Side-chain edits in a minibinder against a ricin-type lectin domain

The binder covers a surface made mostly of loops, with acidic, basic and aromatic side chains, on a ricin-type beta-trefoil lectin domain protein from Gammaproteobacteria.

Target sequence: MIVLRSESSQCLKADKAVAGAKTFVAACDLDQALQRWLLQNSQIQLENTQLCLSVNEISDGQPAVLSNCQKSPKQRWIYRNHSFIVGELALDFTDFPDPIAVFEYHGRANQRWEPLSQLKKLVT

Starting 86-residue binder: RTRTIYAKANKRAKNRRALRRLLRRVLRQVRRRARRAGLDDVRIGGFKDGDEVFVIFMVPESVSEDDFARIQNGKFVGRTLVIDVD

Structure prediction before any mutation:
């Protein structure tokens, strides 16, 4: 699960497990399949699917959506300074109608995320 | 075609509940100010950081930053538009 630092009880969630689905934040719940993400191959993949977090264009305000996992700069994420970066833009939670989008990196709380589930699963 | 303007409210909140209320009030005010100026194509969103409320505006490039600051009753401090809120 990927926790939003600005709202520690909120986790990244897909709307549905289909290509084109938008994302949002919801109360963290590991029983929710739509909140379970795999961070591998520079991709943020919805667990048990072939769907990856993507943008249709690498530009300010583009919503983060699911698309078929493929080698593309539009779904290549680098985790740096607690932020997920695609191109030069950060995964961002802002109170827009499409609240999960990408914007210029600034490092404030609404761009800071914690991928907690993988480390805790490995420790057990 | 649009530019992104980062802004913050000139008020701080003392706790989490007050911060949520401040965010809602600030968003209501800045949306009203844009509507009164006839700017139907400005995208407006907000977020919280610490005890402060921030606003992201996506503004058509045809609207100058100085004009937009005046519309929002704000003043730039560096690259941040500091907005006067009620």

All structures here are computed, so every effect on binding is a prediction, not a measurement. Each mutant is made from, and compared with, the best design so far. Edited positions always belong to the binder.

The first mutant, L27F with R43E, is predicted to diminish binding sharply. L27, in helix 1, originally rests against target D95, while R43, in strand 2, grazes target G61 and F96. The mutant cannot be placed reliably on the target, so the effects of added bulk and reversed charge remain unresolved. Both edits are dropped.

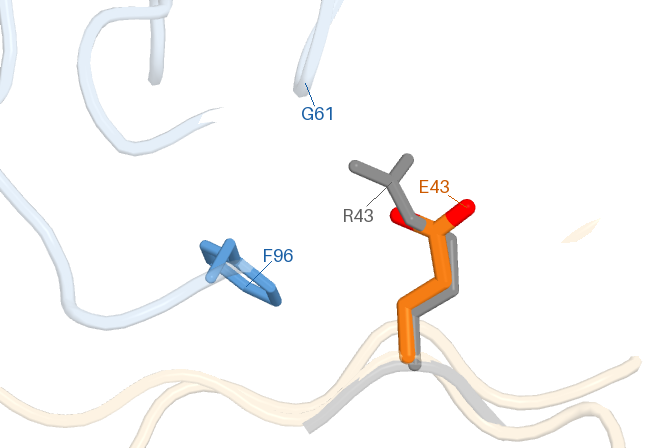
R43E near target G61 and F96, with the mutant laid onto the earlier pose and the old side chain gray, the new one orange and target residues blue. In every panel, a dashed line is a polar contact in that particular model; the text follows the consensus of the predictions, so the two can differ.

F47Y with V82T is predicted to boost binding. In strand 2, Y47 retains the phenylalanine's contacts with target T94, H106, R108 and N110 and adds hydrogen bonds to H106 and R108. Binder Y6 also shifts from target H106 toward D60 and E104. Position 82, in strand 5, has no lasting target contact, so the new hydroxyl at 47 is the likelier cause, though it is not isolated. Both edits are carried forward.

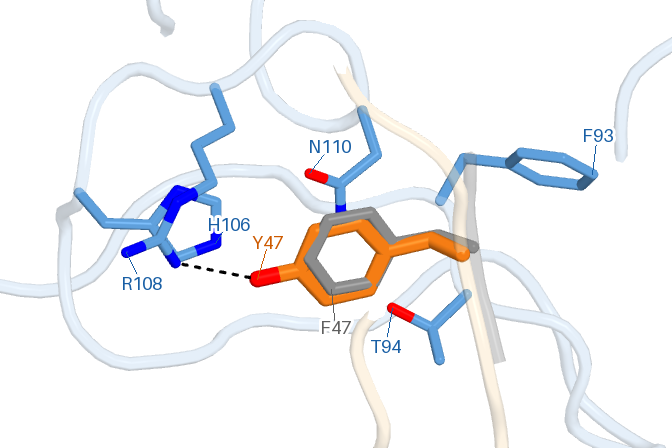
F47Y with target T94, H106, R108 and N110.

I56K, in strand 3, is also predicted to boost binding. Like isoleucine, lysine lies against target T94, F96 and F103, but it adds a salt bridge to D92 and a hydrogen bond to T94. Its hydrocarbon stem probably suits the aromatic rings while its charged tip reaches the polar groups. Binder Y6 returns to target H106. This mutant becomes the best design so far.

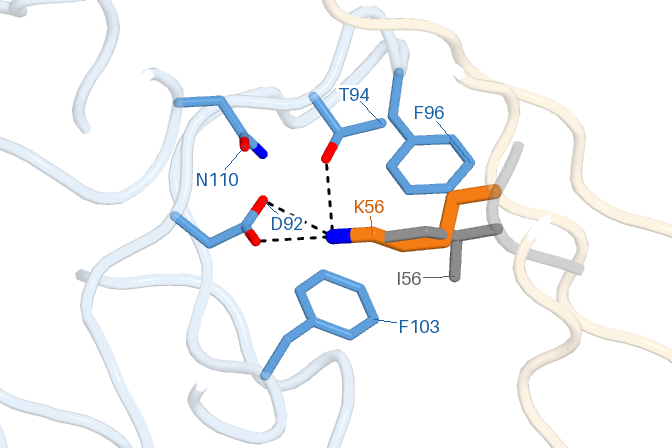
I56K with target D92, T94, F96 and F103.

Pairing R43E with K48E, both in strand 2, is predicted to diminish binding. E43 settles against target F96, but E48 loses the lysine's salt bridge to target E7 and only brushes S6, A109 and N110. Replacing a positive charge with a negative one near E7 plausibly contributes. Neither edit is kept.

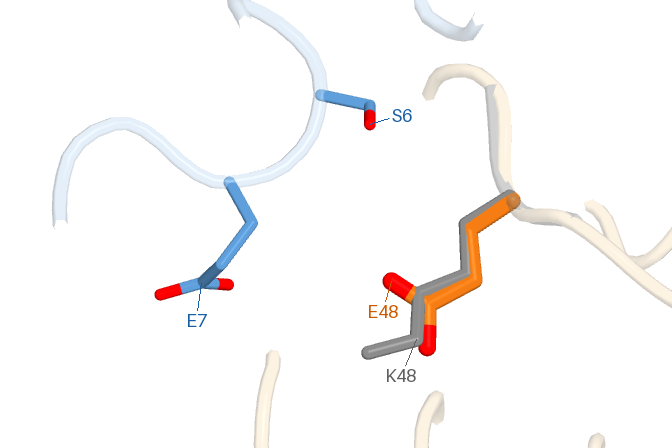
K48E with target S6 and E7.

For T4P, in strand 1, the prediction is diminished binding. Proline still touches target D60 but cannot donate threonine's hydrogen bond. Binder Y6 also loses contact with target H106, and binder K56 fits less closely against T94, although binder Y47 regains a hydrogen bond to H106. Which change matters is unclear, and T4 stays.

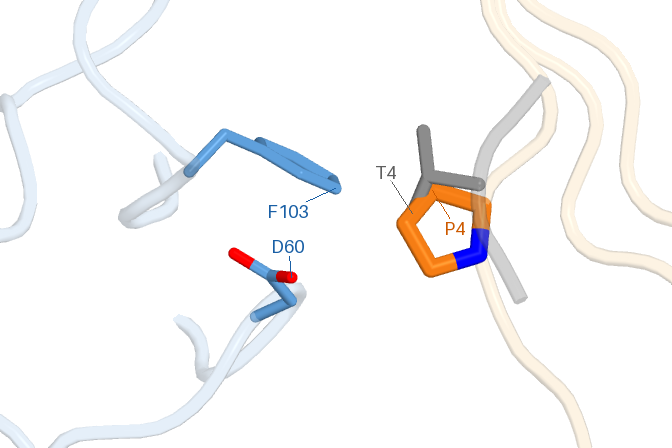
T4P with target D60 and F103.

L27A with I44L is predicted to diminish binding greatly. L27's now faint contact with target D95 disappears, while position 44, in strand 2, goes from grazing D95 and F96 to grazing F96 alone. Binder R16 and R20 gain salt bridges to D95, but binder K48 and D49 lose their bonds to target E7 and the A109 backbone. The edits may disturb how the helix and sheet sit together, and both are discarded.

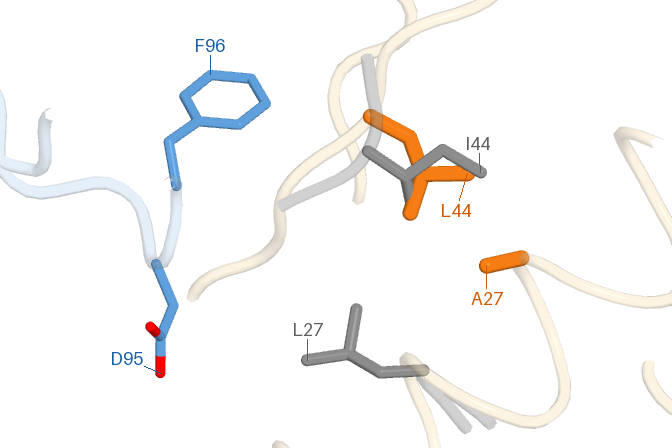
I44L and L27A with target D95 and F96.

A steep fall in binding is predicted for Y47L with F54L. Beforehand, Y47 contacts target H106, R108 and N110 and hydrogen-bonds to R108, which F54 in strand 3 also touches. No dependable bound arrangement emerges for the mutant. Leucines probably replace flat rings poorly beside arginine's planar, charged tip, and neither is retained.

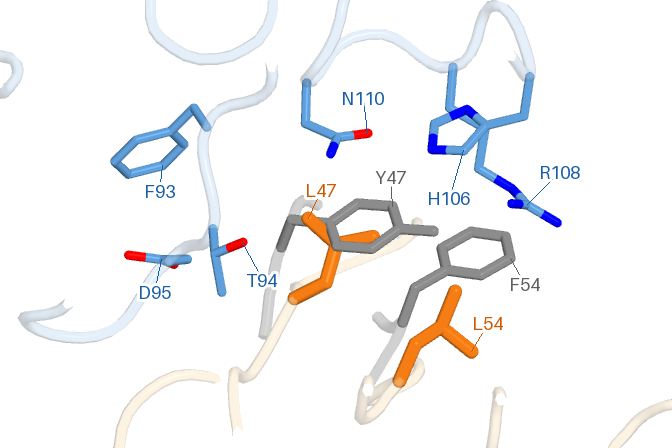
Y47L and F54L with target T94, H106, R108 and N110.

F54Y is predicted to leave binding essentially unchanged. Either ring lies against target R108, and the added hydroxyl forms no hydrogen bond to the target. The best design so far keeps F54.

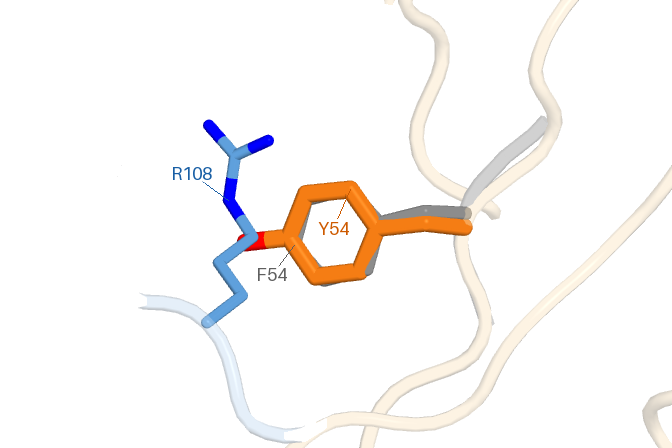
F54Y with target R108.

Together, I44L and K56R are predicted to diminish binding severely. L44 only skims target D98, in place of D95 and F96. R56 keeps the D92 salt bridge and the F103 contact but loses its hold on T94 and F96, suggesting that charge alone is insufficient here. Both edits are set aside.

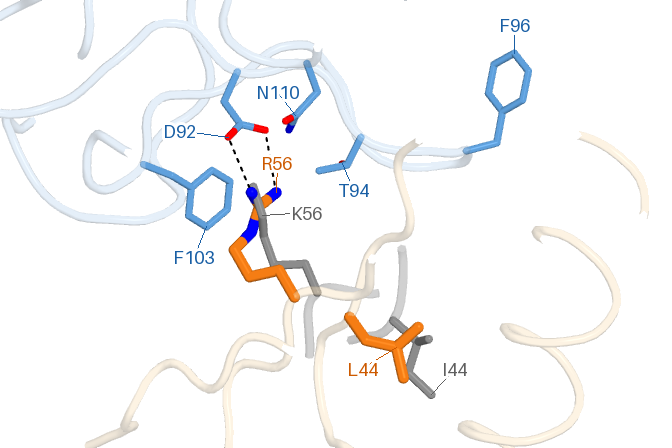
K56R and I44L with target D92, T94, F96 and F103.

Y6T with D49I is predicted to diminish binding by a wide margin. In strand 1, the short threonine gives up tyrosine's contact with target H106 and scarcely reaches R108. In strand 2, I49 touches target R108, A109 and N110 but loses aspartate's hydrogen bond to the A109 backbone. Either loss could matter, and Y6 and D49 remain.

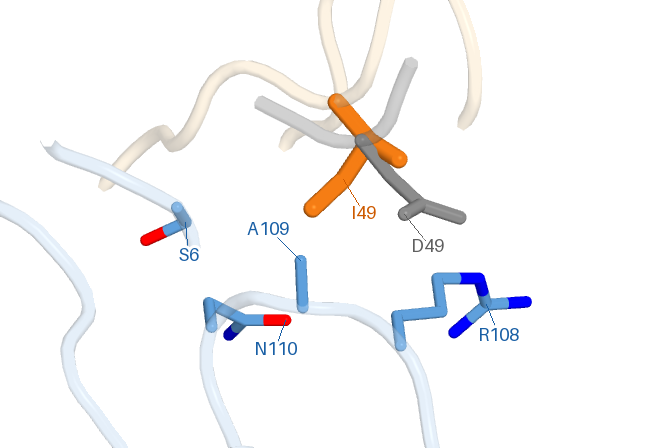
D49I with target R108, A109 and N110.

Binding is predicted to drop sharply with Y6V and Y47N. V6, like threonine, leaves target H106 and just grazes R108. N47 hydrogen-bonds to target T94 and N110 but abandons H106 and R108. These new bonds apparently cannot make up for removing both rings, and the edits are dropped.

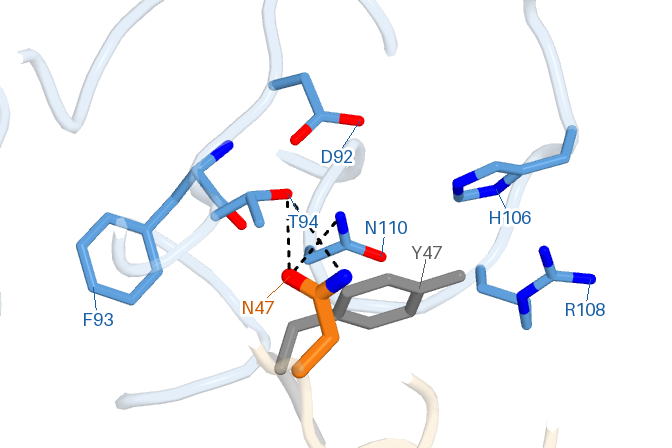
Y47N with target T94, H106, R108 and N110.

G46S with Y47S is likewise predicted to diminish binding greatly. S46, in strand 2, preserves glycine's backbone-to-backbone hydrogen bond with target D95, but S47 touches only N110, losing H106 and R108. Binder Y6 and M58 also slip off target H106 and F103, respectively. Serine's hydroxyl probably sits on too short a side chain to stand in for tyrosine's. Neither edit is kept.

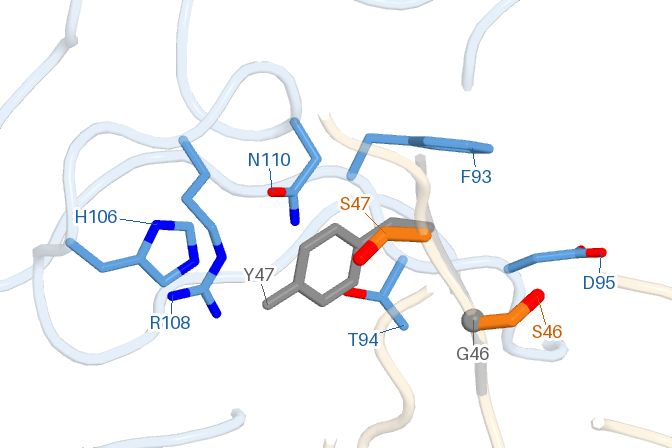
Y47S and G46S with target D95, H106, R108 and N110.

K56R alone is predicted to diminish binding steeply, so it needs no help from I44L to do so. Arginine again pairs with target D92 and touches F103 while losing T94 and F96, and new contacts elsewhere do not compensate. Its broad, flat tip may fit poorly where the slimmer lysine and the shorter isoleucine are accommodated. K56 stays.

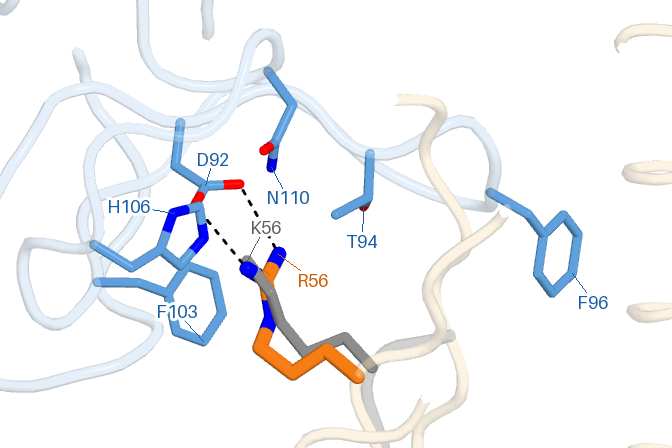
K56R with target D92, T94, F96 and F103.

G45D, in strand 2, brings a large predicted loss of binding. The glycine lightly touches target T94, D95 and F96, and the mutant has no trustworthy placement. Aspartate may crowd this close approach or repel D95, and glycine is retained.

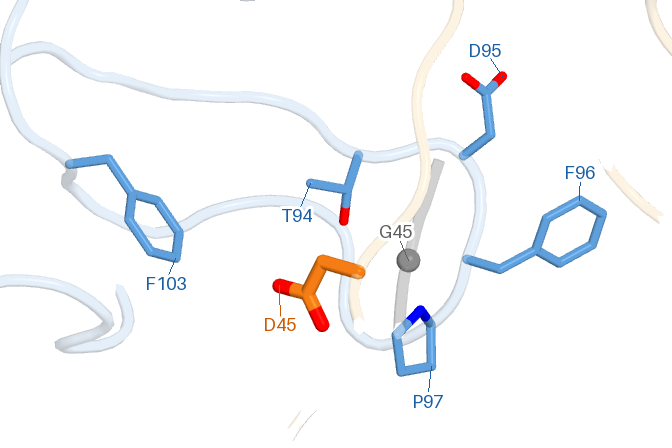
G45D with target T94, D95 and F96.

Combining T4P with F54Y is predicted to boost binding. P4 loses the hydrogen bond to target D60 and only brushes that residue, while Y54 lies against target R108 as phenylalanine does. Separately, these edits are predicted to be unfavorable and neutral, respectively, and the contacts do not explain their joint gain. Both enter the best design so far.

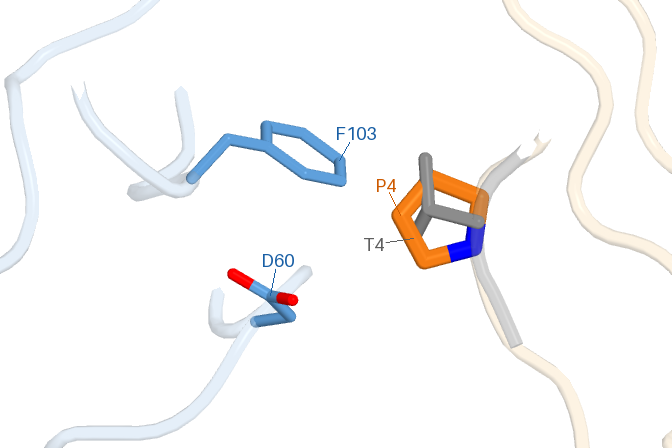
T4P with target D60 and F103.

Q29R with K75E is predicted to diminish binding markedly. Neither position, in helix 1 and strand 4 respectively, holds a persistent target contact before or after. Binder L27 and R31 gain contacts with target D95, and binder D84 pairs with target R108, which leaves the loss unexplained. The edits are discarded.

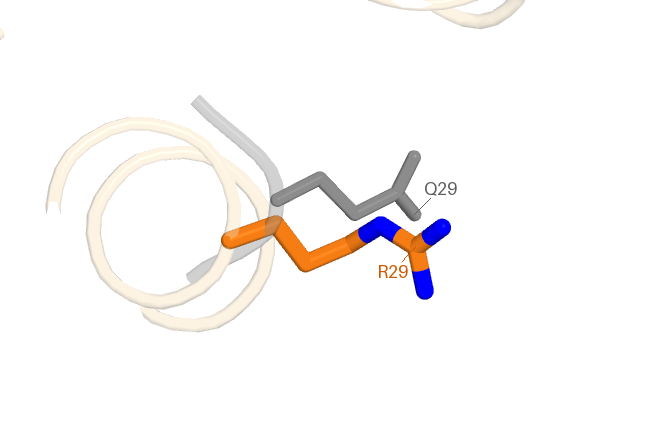
Q29R, with no target residue close enough to be drawn.

Y6H with A37N is predicted to diminish binding. Histidine's smaller ring only skims target H106 and R108, whereas tyrosine sits firmly against H106. Position 37, in helix 1, stays clear of the target, so the looser contact at 6 is a plausible but unproven cause. Neither edit is adopted.

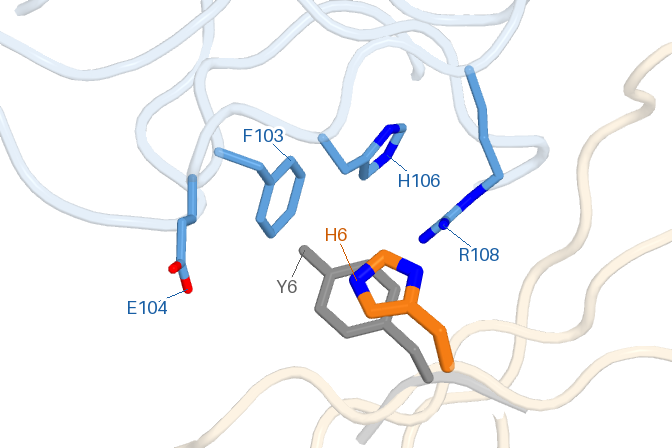
Y6H with target H106 and R108.

The best design overall carries T4P, F47Y, F54Y, I56K and V82T. Its interface is modeled with confidence, and it is predicted to bind far better than the starting design.

Final sequence: RTRPIYAKANKRAKNRRALRRLLRRVLRQVRRRARRAGLDDVRIGGYKDGDEVYVKFMVPESVSEDDFARIQNGKFVGRTLTIDVD

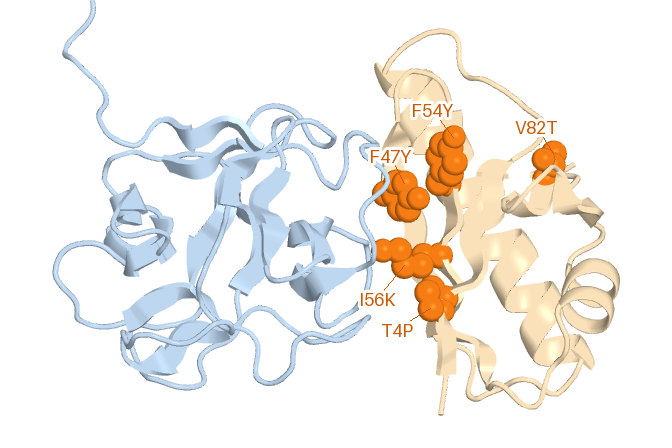
The final complex, with the target pale blue, the binder pale orange and side chains that differ from the start as orange spheres.

The predictions favor an interface carried mainly by binder strands 2 and 3. Position 56 is best served by lysine, which links target D92 and T94 while lying against F96 and F103, with binder M58 covering the same rings. Aromatic side chains are preferred around target H106 and R108: tyrosine at 6 and 47, and phenylalanine or tyrosine at 54, with tyrosine favored alongside P4. The favored designs also retain K48 opposite target E7, D49 bonded to the A109 backbone, R43 near F96, and G45 and G46 where the binder's backbone meets D95.

The predictions argue against arginine at 56 and aspartate at 45. Smaller side chains at 6, 47 and 54, loss of the native charges at 48 and 49, and changes at 27 and 44 also look unfavorable, though each is seen only in paired edits.